# Shaping a minibinder against a MoaD/ThiS family protein

The starting design is a helical minibinder of 92 residues that sits across the strands and neighbouring loops of its target, a MoaD/ThiS family protein from Gammaproteobacteria.

Target sequence: MIPRPVEITVKLFATLRDFLPEDAKFHAFKVEVSADDSPQEVLDRFNVPRAMSHLVLLNGVYLSLTEREKALFRDGDTLSVWPPVAGG

Starting design: DEEDELWSIISKKAKILGINLADVLEEAEDGSESIKEILKRKMKESKNYKKRKNKLDKLAEKAKDLLNKAGFDRLSTELGKAFIEVIKELRQ

Backbone model:
Amino acid sequence: MIPRPVEITVKLFATLRDFLPEDAKFHAFKVEVSADDSPQEVLDRFNVPRAMSHLVLLNGVYLSLTEREKALFRDGDTLSVWPPVAGG
Amino acid sequence: DEEDELWSIISKKAKILGINLADVLEEAEDGSESIKEILKRKMKESKNYKKRKNKLDKLAEKAKDLLNKAGFDRLSTELGKAFIEVIKELRQ
Repeated sequence: MIPRPVEITVKLFATLRDFLPEDAKFHAFKVEVSADDSPQEVLDRFNVPRAMSHLVLLNGVYLSLTEREKALFRDGDTLSVWPPVAGG
Repeated sequence: DEEDELWSIISKKAKILGINLADVLEEAEDGSESIKEILKRKMKESKNYKKRKNKLDKLAEKAKDLLNKAGFDRLSTELGKAFIEVIKELRQ
């Protein structure tokens, strides 16, 4: 049972595609989470290493390291994550 | 800290310009267009870049200072520089 449930879309890009569940479409999957969950807790749940959660956007807006630890989700939100890109 | 500051500046510039930063990065994923090319196209479509010159110039200077002071990964550097360059090019 999930208290205060909301549905979000999670998108994992570049090498993070390795962490997508089997039912993902392209880079994205929908998941039911608690409105009390933080973005970081959700990413941990899907085994995304914290070192690879480099750029995290909620509805296209950057989340700071502090904001990622806060309960910010609303129903229909999109969480998008990119890993660090090695030099160049 | 410095990385959060840089990305906060980038996100603020995107918001001022009416550009969804996630869309820019998602479109760049397949490599057919560079981040700079995508950003320039979206800025022209938004038509807000001319009205907010002073605010964008201040943010561009802050981003330049950060990029000069600290080492950032390739994505952060590329996107930070792209915003500066595109604003400069469209001002001309």

Binder helix 1 lays Trp7 against target Leu55 and Tyr62. Helix 2 sets Leu21 on target Leu57 and Leu25 on target Trp82, while its Glu26 forms a salt bridge with target Lys11. Helix 5 and the loop before it meet target His54 and Val85.

All structures and binding outcomes here are computed predictions, not measurements. Each design mutates the current lead, the best binder so far, and is compared with it.

## Helices 1 and 2 across the strands

What happens with S8G and L25I? Predicted binding is essentially unchanged, and the starting design remains the current lead. Gly8 only grazes target Tyr62, as serine does, and Ile25 keeps a nonpolar side chain on target Trp82. Binder Glu29 trades its contacts with target Phe13 and Ala14 for a hydrogen bond to that tryptophan.

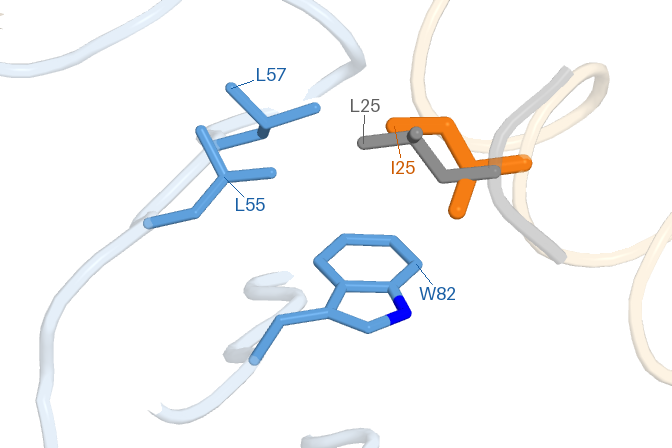
L25I is shown with the old side chain in gray, the new one in orange, and target Leu55, Leu57 and Trp82 in blue. The close-ups each come from a single predicted structure, whose polar contacts are dashed; the text goes by what most predictions agree on, which may be fewer bonds.

How do W7F and R52Y fare? They bring a predicted gain, and this design becomes the current lead. Phe7 keeps tryptophan's contacts with target Leu55 and Tyr62 and adds His54, while binder Ser11 settles against Tyr62. Position 52 has no lasting target contact before or after, so the smaller ring is the likelier cause, though it is not tested alone.

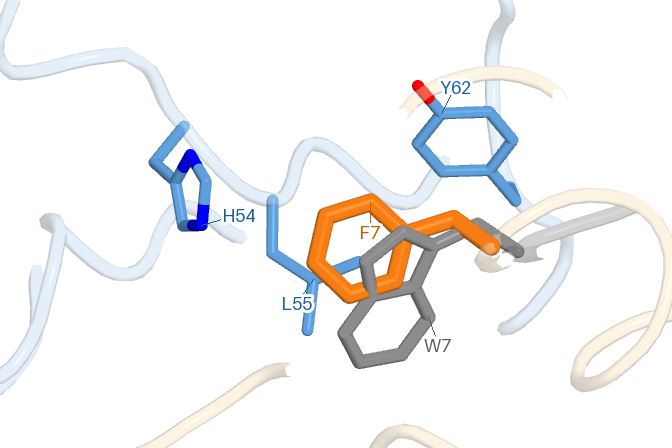
W7F is shown beside target His54, Leu55 and Tyr62.

What do F7Y and L25Q do? The modelled interaction gets much weaker. The binder shifts, and Tyr7 lacks phenylalanine's contact with target His54. Gln25 reaches target Phe13 and hydrogen-bonds to Trp82, but loses the Leu55 contact that leucine makes in the current lead. Both mutations add polar groups where nonpolar packing may be preferred.

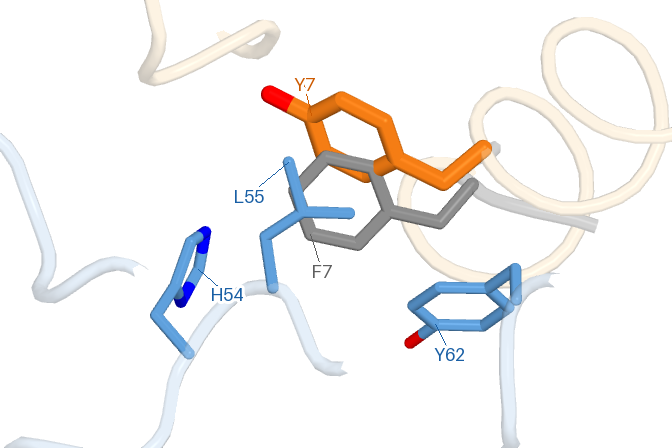
F7Y is shown beside target His54, Leu55 and Tyr62.

## Around target His54 and Leu55

What follows from R74W, L75N and S76N? Predicted binding is reduced. Leu75 rests on target Leu55 and Trp82, whereas polar Asn75 merely brushes Val85. Asn76 loses serine's hydrogen bond to target His54, and Trp74 gives up arginine's faint contacts. Lost nonpolar packing and the missing hydrogen bond may both contribute.

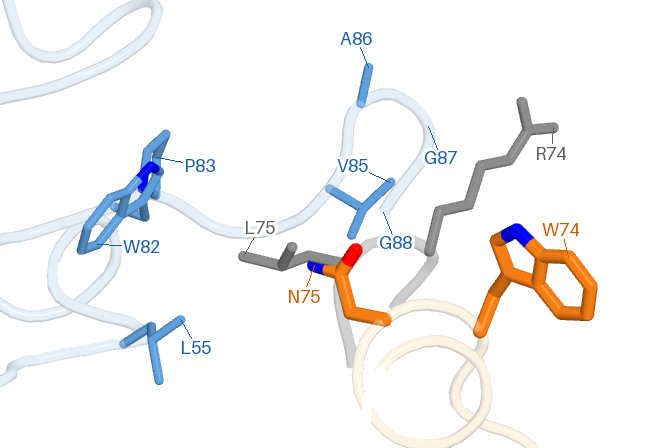
L75N and R74W appear with target Leu55, Trp82 and the loop around Val85.

How does the design respond to F7W with S11A? The result is a predicted loss. The restored tryptophan misses target His54, consistent with phenylalanine fitting better. Alanine also lacks the hydroxyl through which binder Ser11 bonds to the backbone of target Tyr62, so either mutation could be responsible.

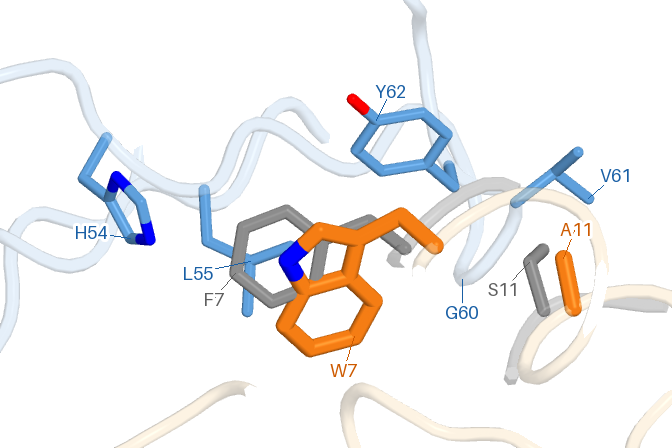
F7W and S11A appear with target His54, Leu55, Val61 and Tyr62.

What about E3I and L21I? Predicted binding stays about level, and neither mutation is kept. Ile3 cannot make glutamate's hydrogen bond to target His54, and Ile21 only skims the target Leu57 that leucine rests against. New contacts from binder Ser11, Lys12 and Lys15 to target Val61 may compensate.

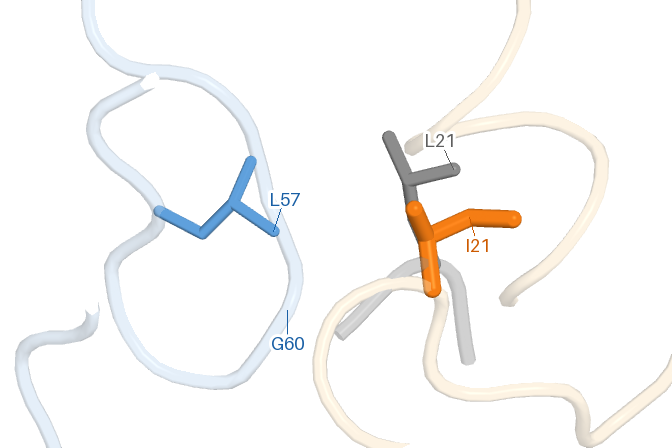
L21I is shown near target Leu57 and Gly60.

Where do A22D and D73E take the design? The modelled interaction weakens. Asp22 replaces alanine's light contacts with hydrogen bonds to target Ser80 and the Gly60 backbone. The longer Glu73, however, loses aspartate's bonds to target His54 and the Val85 backbone, and binder Ser76 also loses its His54 bond. New hydrogen bonds at one site need not repay losses at another.

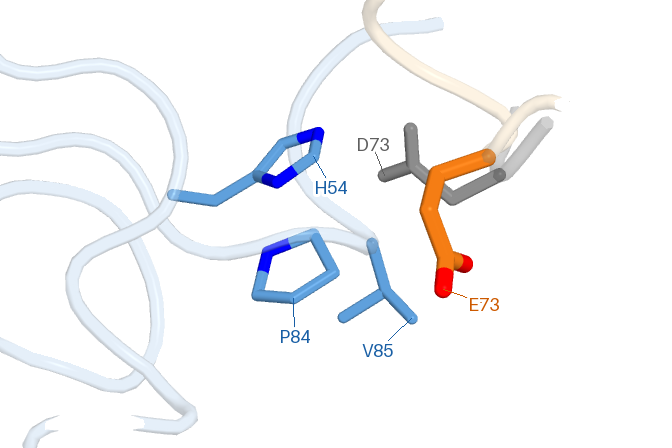
D73E is shown with target His54, Pro84 and Val85.

## Helix 2 and its surroundings

What comes of pairing L25I with E26L? There is a large predicted loss. Leu26 still lies against target Phe13 but cannot form glutamate's salt bridge with target Lys11. Ile25 keeps target Trp82 and loses Leu55. Since L25I is tolerated alongside S8G in the starting design, the missing salt bridge is the stronger suspect.

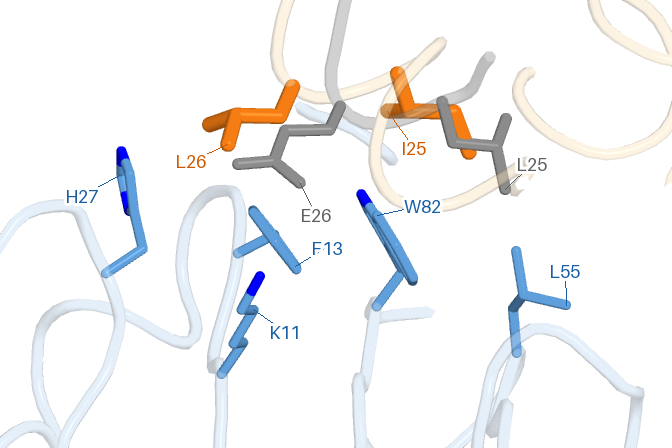
E26L and L25I appear with target Lys11, Phe13, Leu55 and Trp82.

How do D4G and A22R affect the interface? Predicted binding drops sharply, and the binder cannot be placed reliably, so its new contacts are unknown. In the current lead, Asp4 hydrogen-bonds to target Tyr62 and the Leu65 backbone, and Ala22 lies near target Leu57 and Trp82. Glycine removes that bonding side chain and may loosen the helix, while arginine may crowd the interface.

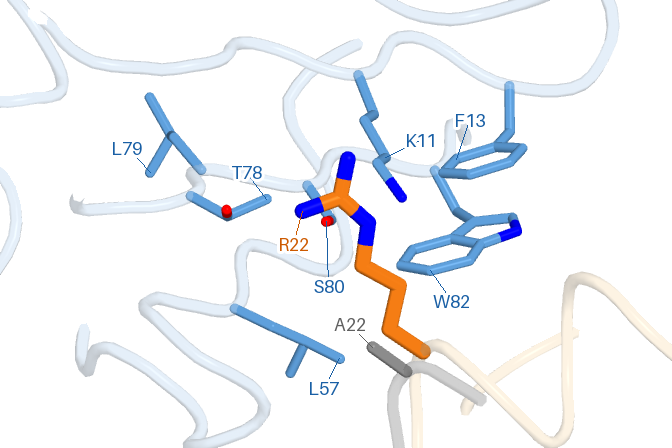
A22R is laid onto the earlier design's pose, near target Leu57, Ser80 and Trp82.

What is the effect of N20Q and L21W? The modelled interaction becomes far weaker. Position 20 stays at the fringe, and Trp21 contacts target Leu57 just as leucine does. Farther away, binder Asp73 lets go of target His54. The bulky ring may disturb how the binder sits, but the local contacts do not explain so large a loss.

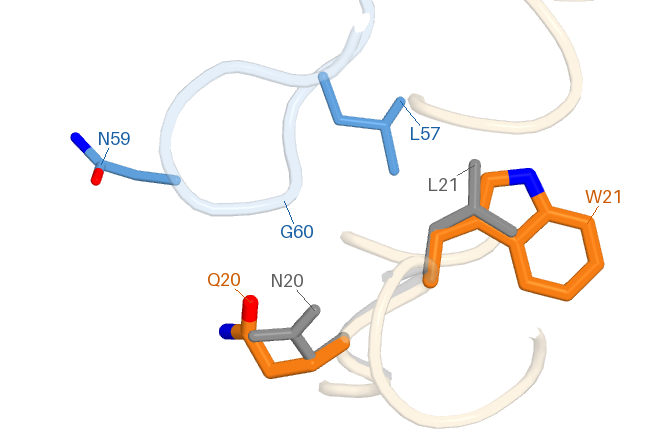
L21W and N20Q appear with target Leu57, Asn59 and Gly60.

## The nonpolar centre and its polar rim

How does a design with D4T, D73Q and L75V perform? Its predicted binding is reduced. Thr4 keeps the hydrogen bond to target Tyr62 but loses Leu65. Gln73 still touches target His54, without aspartate's hydrogen bonds, and the shorter Val75 leaves target Leu55 and Trp82 for Val85. These effects cannot be separated.

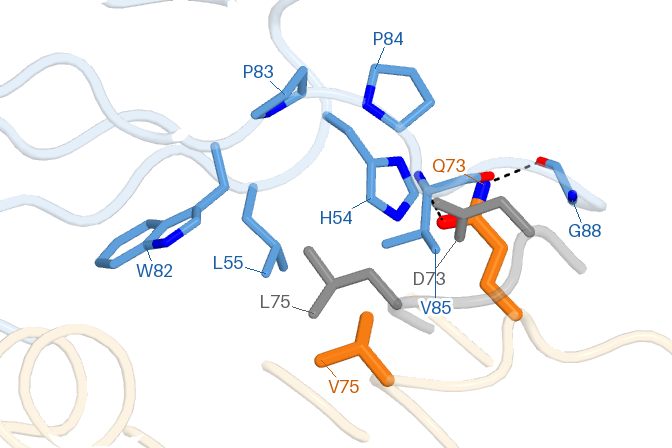
D73Q and L75V appear with target His54, Leu55, Trp82, Pro84 and Val85.

What do D4N, E29A and L75F yield? Together they give a predicted loss. Asn4 holds target Tyr62 but releases Ser64 and Leu65, and Ala29 loses glutamate's contacts with target Phe13, His27 and the Ala14 backbone. Phe75 preserves leucine's packing and adds target Val85, which suggests that the cost lies at the rim.

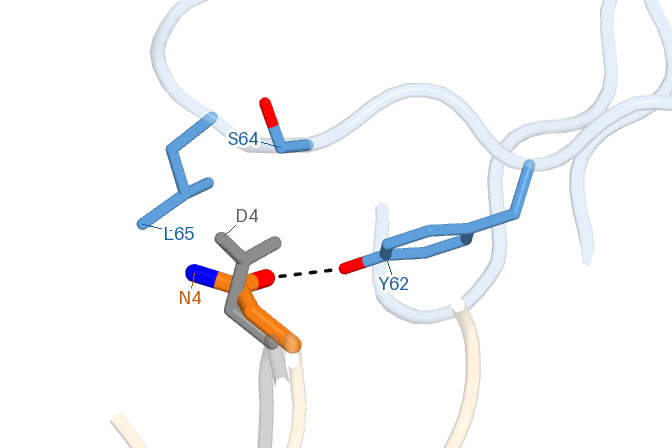
D4N is shown with target Tyr62, Ser64 and Leu65.

What happens when L21K, A22K and L25I come together? Predicted binding is greatly reduced, and no dependable arrangement of the complex emerges. In the current lead, these positions face target Leu55, Leu57 and Trp82. Burying charged lysines against such a nonpolar surface is a plausible cause.

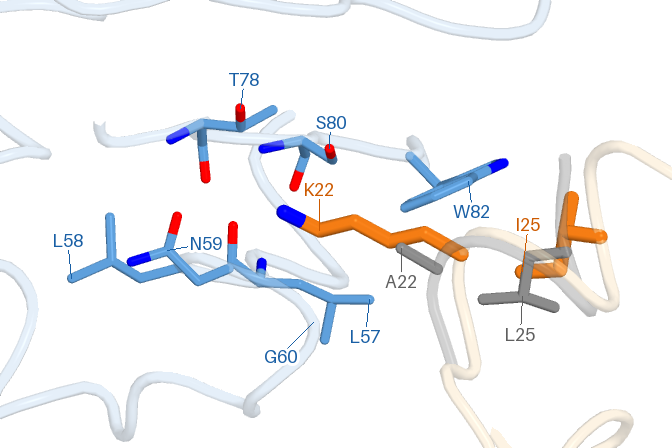
L25I and A22K are laid onto the earlier design's pose, near target Leu57, Ser80 and Trp82.

How do L25V and E29K compare with the current lead? The modelled interaction is weaker. Val25 retains target Trp82 but no longer reaches Leu55. Lys29 reverses the charge and only grazes target Phe13, losing His27 and the hydrogen bond to the Ala14 backbone. Helix 1 also loses contacts with target His54, so the cost may be spread widely.

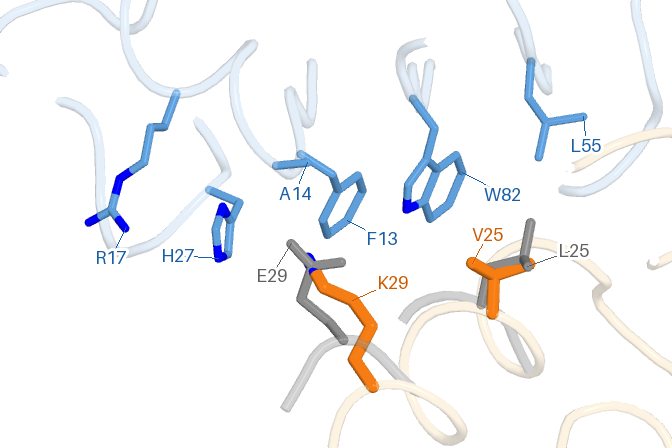
E29K and L25V appear with target Phe13, Ala14, His27, Leu55 and Trp82.

## The target loops at Tyr62 and Pro84

What results from S8Q and D73S? Predicted binding improves, and both mutations join the current lead. Gln8 lies against target Tyr62 and Ser64, where serine hardly reaches Tyr62. Ser73 loses aspartate's bond to target Val85 but keeps the His54 hydrogen bond and Pro84 contact, while binder Leu75 gains a backbone hydrogen bond to Pro84. Longer reach at position 8, a more compact residue at 73, or both may help.

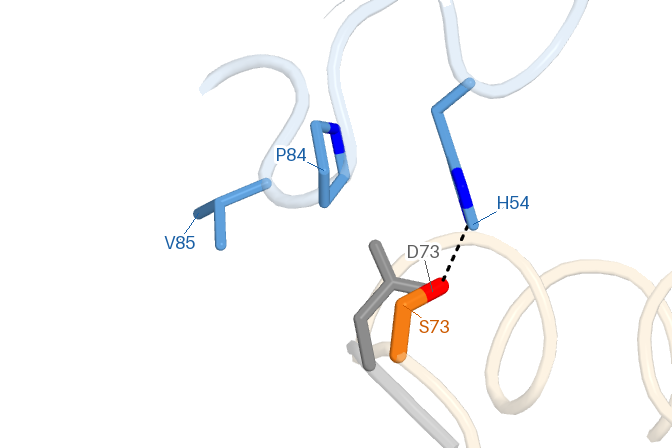
D73S is shown with target His54, Pro84 and Val85.

What do D4E, K50E and E78S change? The modelled interaction gets stronger, and all are carried forward. Glu4 keeps aspartate's hydrogen bonds to target Tyr62 and the Leu65 backbone. Position 50 remains out of steady contact, and Ser78 comes just within reach of target Gly88. Elsewhere, binder Asp30 bonds to target His27 and binder Leu75 regains target Trp82. The contacts single out no one mutation as the cause.

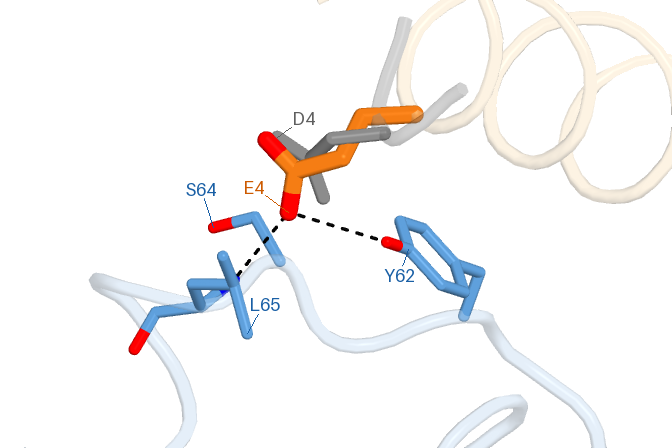
D4E is shown with target Tyr62, Ser64 and Leu65.

## The whole interface

The best design carries D4E, W7F, S8Q, K50E, R52Y, D73S and E78S, and shows a large predicted gain over the start, with a confidently modelled interface.

Final sequence: DEEEELFQIISKKAKILGINLADVLEEAEDGSESIKEILKRKMKESKNYEKYKNKLDKLAEKAKDLLNKAGFSRLSTSLGKAFIEVIKELRQ

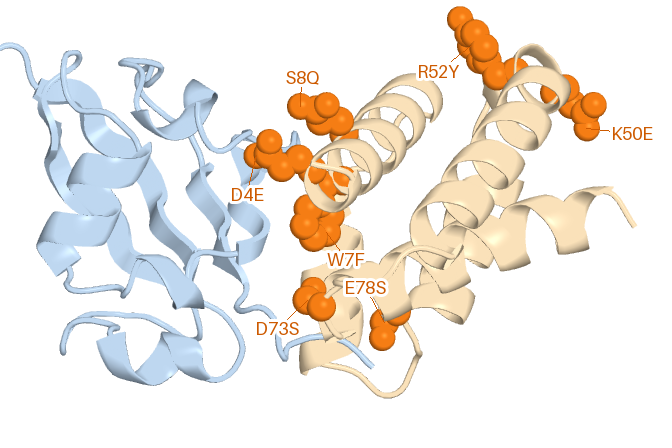
The final complex shows the target in pale blue and the binder in pale orange, with side chains that differ from the start as orange spheres.

At the centre, the predictions favor nonpolar side chains over target Leu55, Leu57 and Trp82: phenylalanine at binder position 7, leucines at 21, 25 and 75, and a small alanine at 22. Isoleucine appears tolerable at 21 or 25 in some combinations.

Around the rim, they favor polar side chains of suitable reach. These are an acid at position 4 for target Tyr62 and Leu65, Gln8 and Ser11 for target Tyr62, Glu26 for target Lys11, and Glu29 for target Phe13, Ala14 and His27. Position 73 is best served by a short hydrogen-bonding residue, such as serine, facing target His54.

Because the mutations come in groups, what to avoid is also an inference. The predictions disfavor designs that put charge or great bulk at binder positions 21 and 22, add polar groups at 7, 25 or 75, lengthen the side chain at 73, or remove the acids at 4, 26 or 29.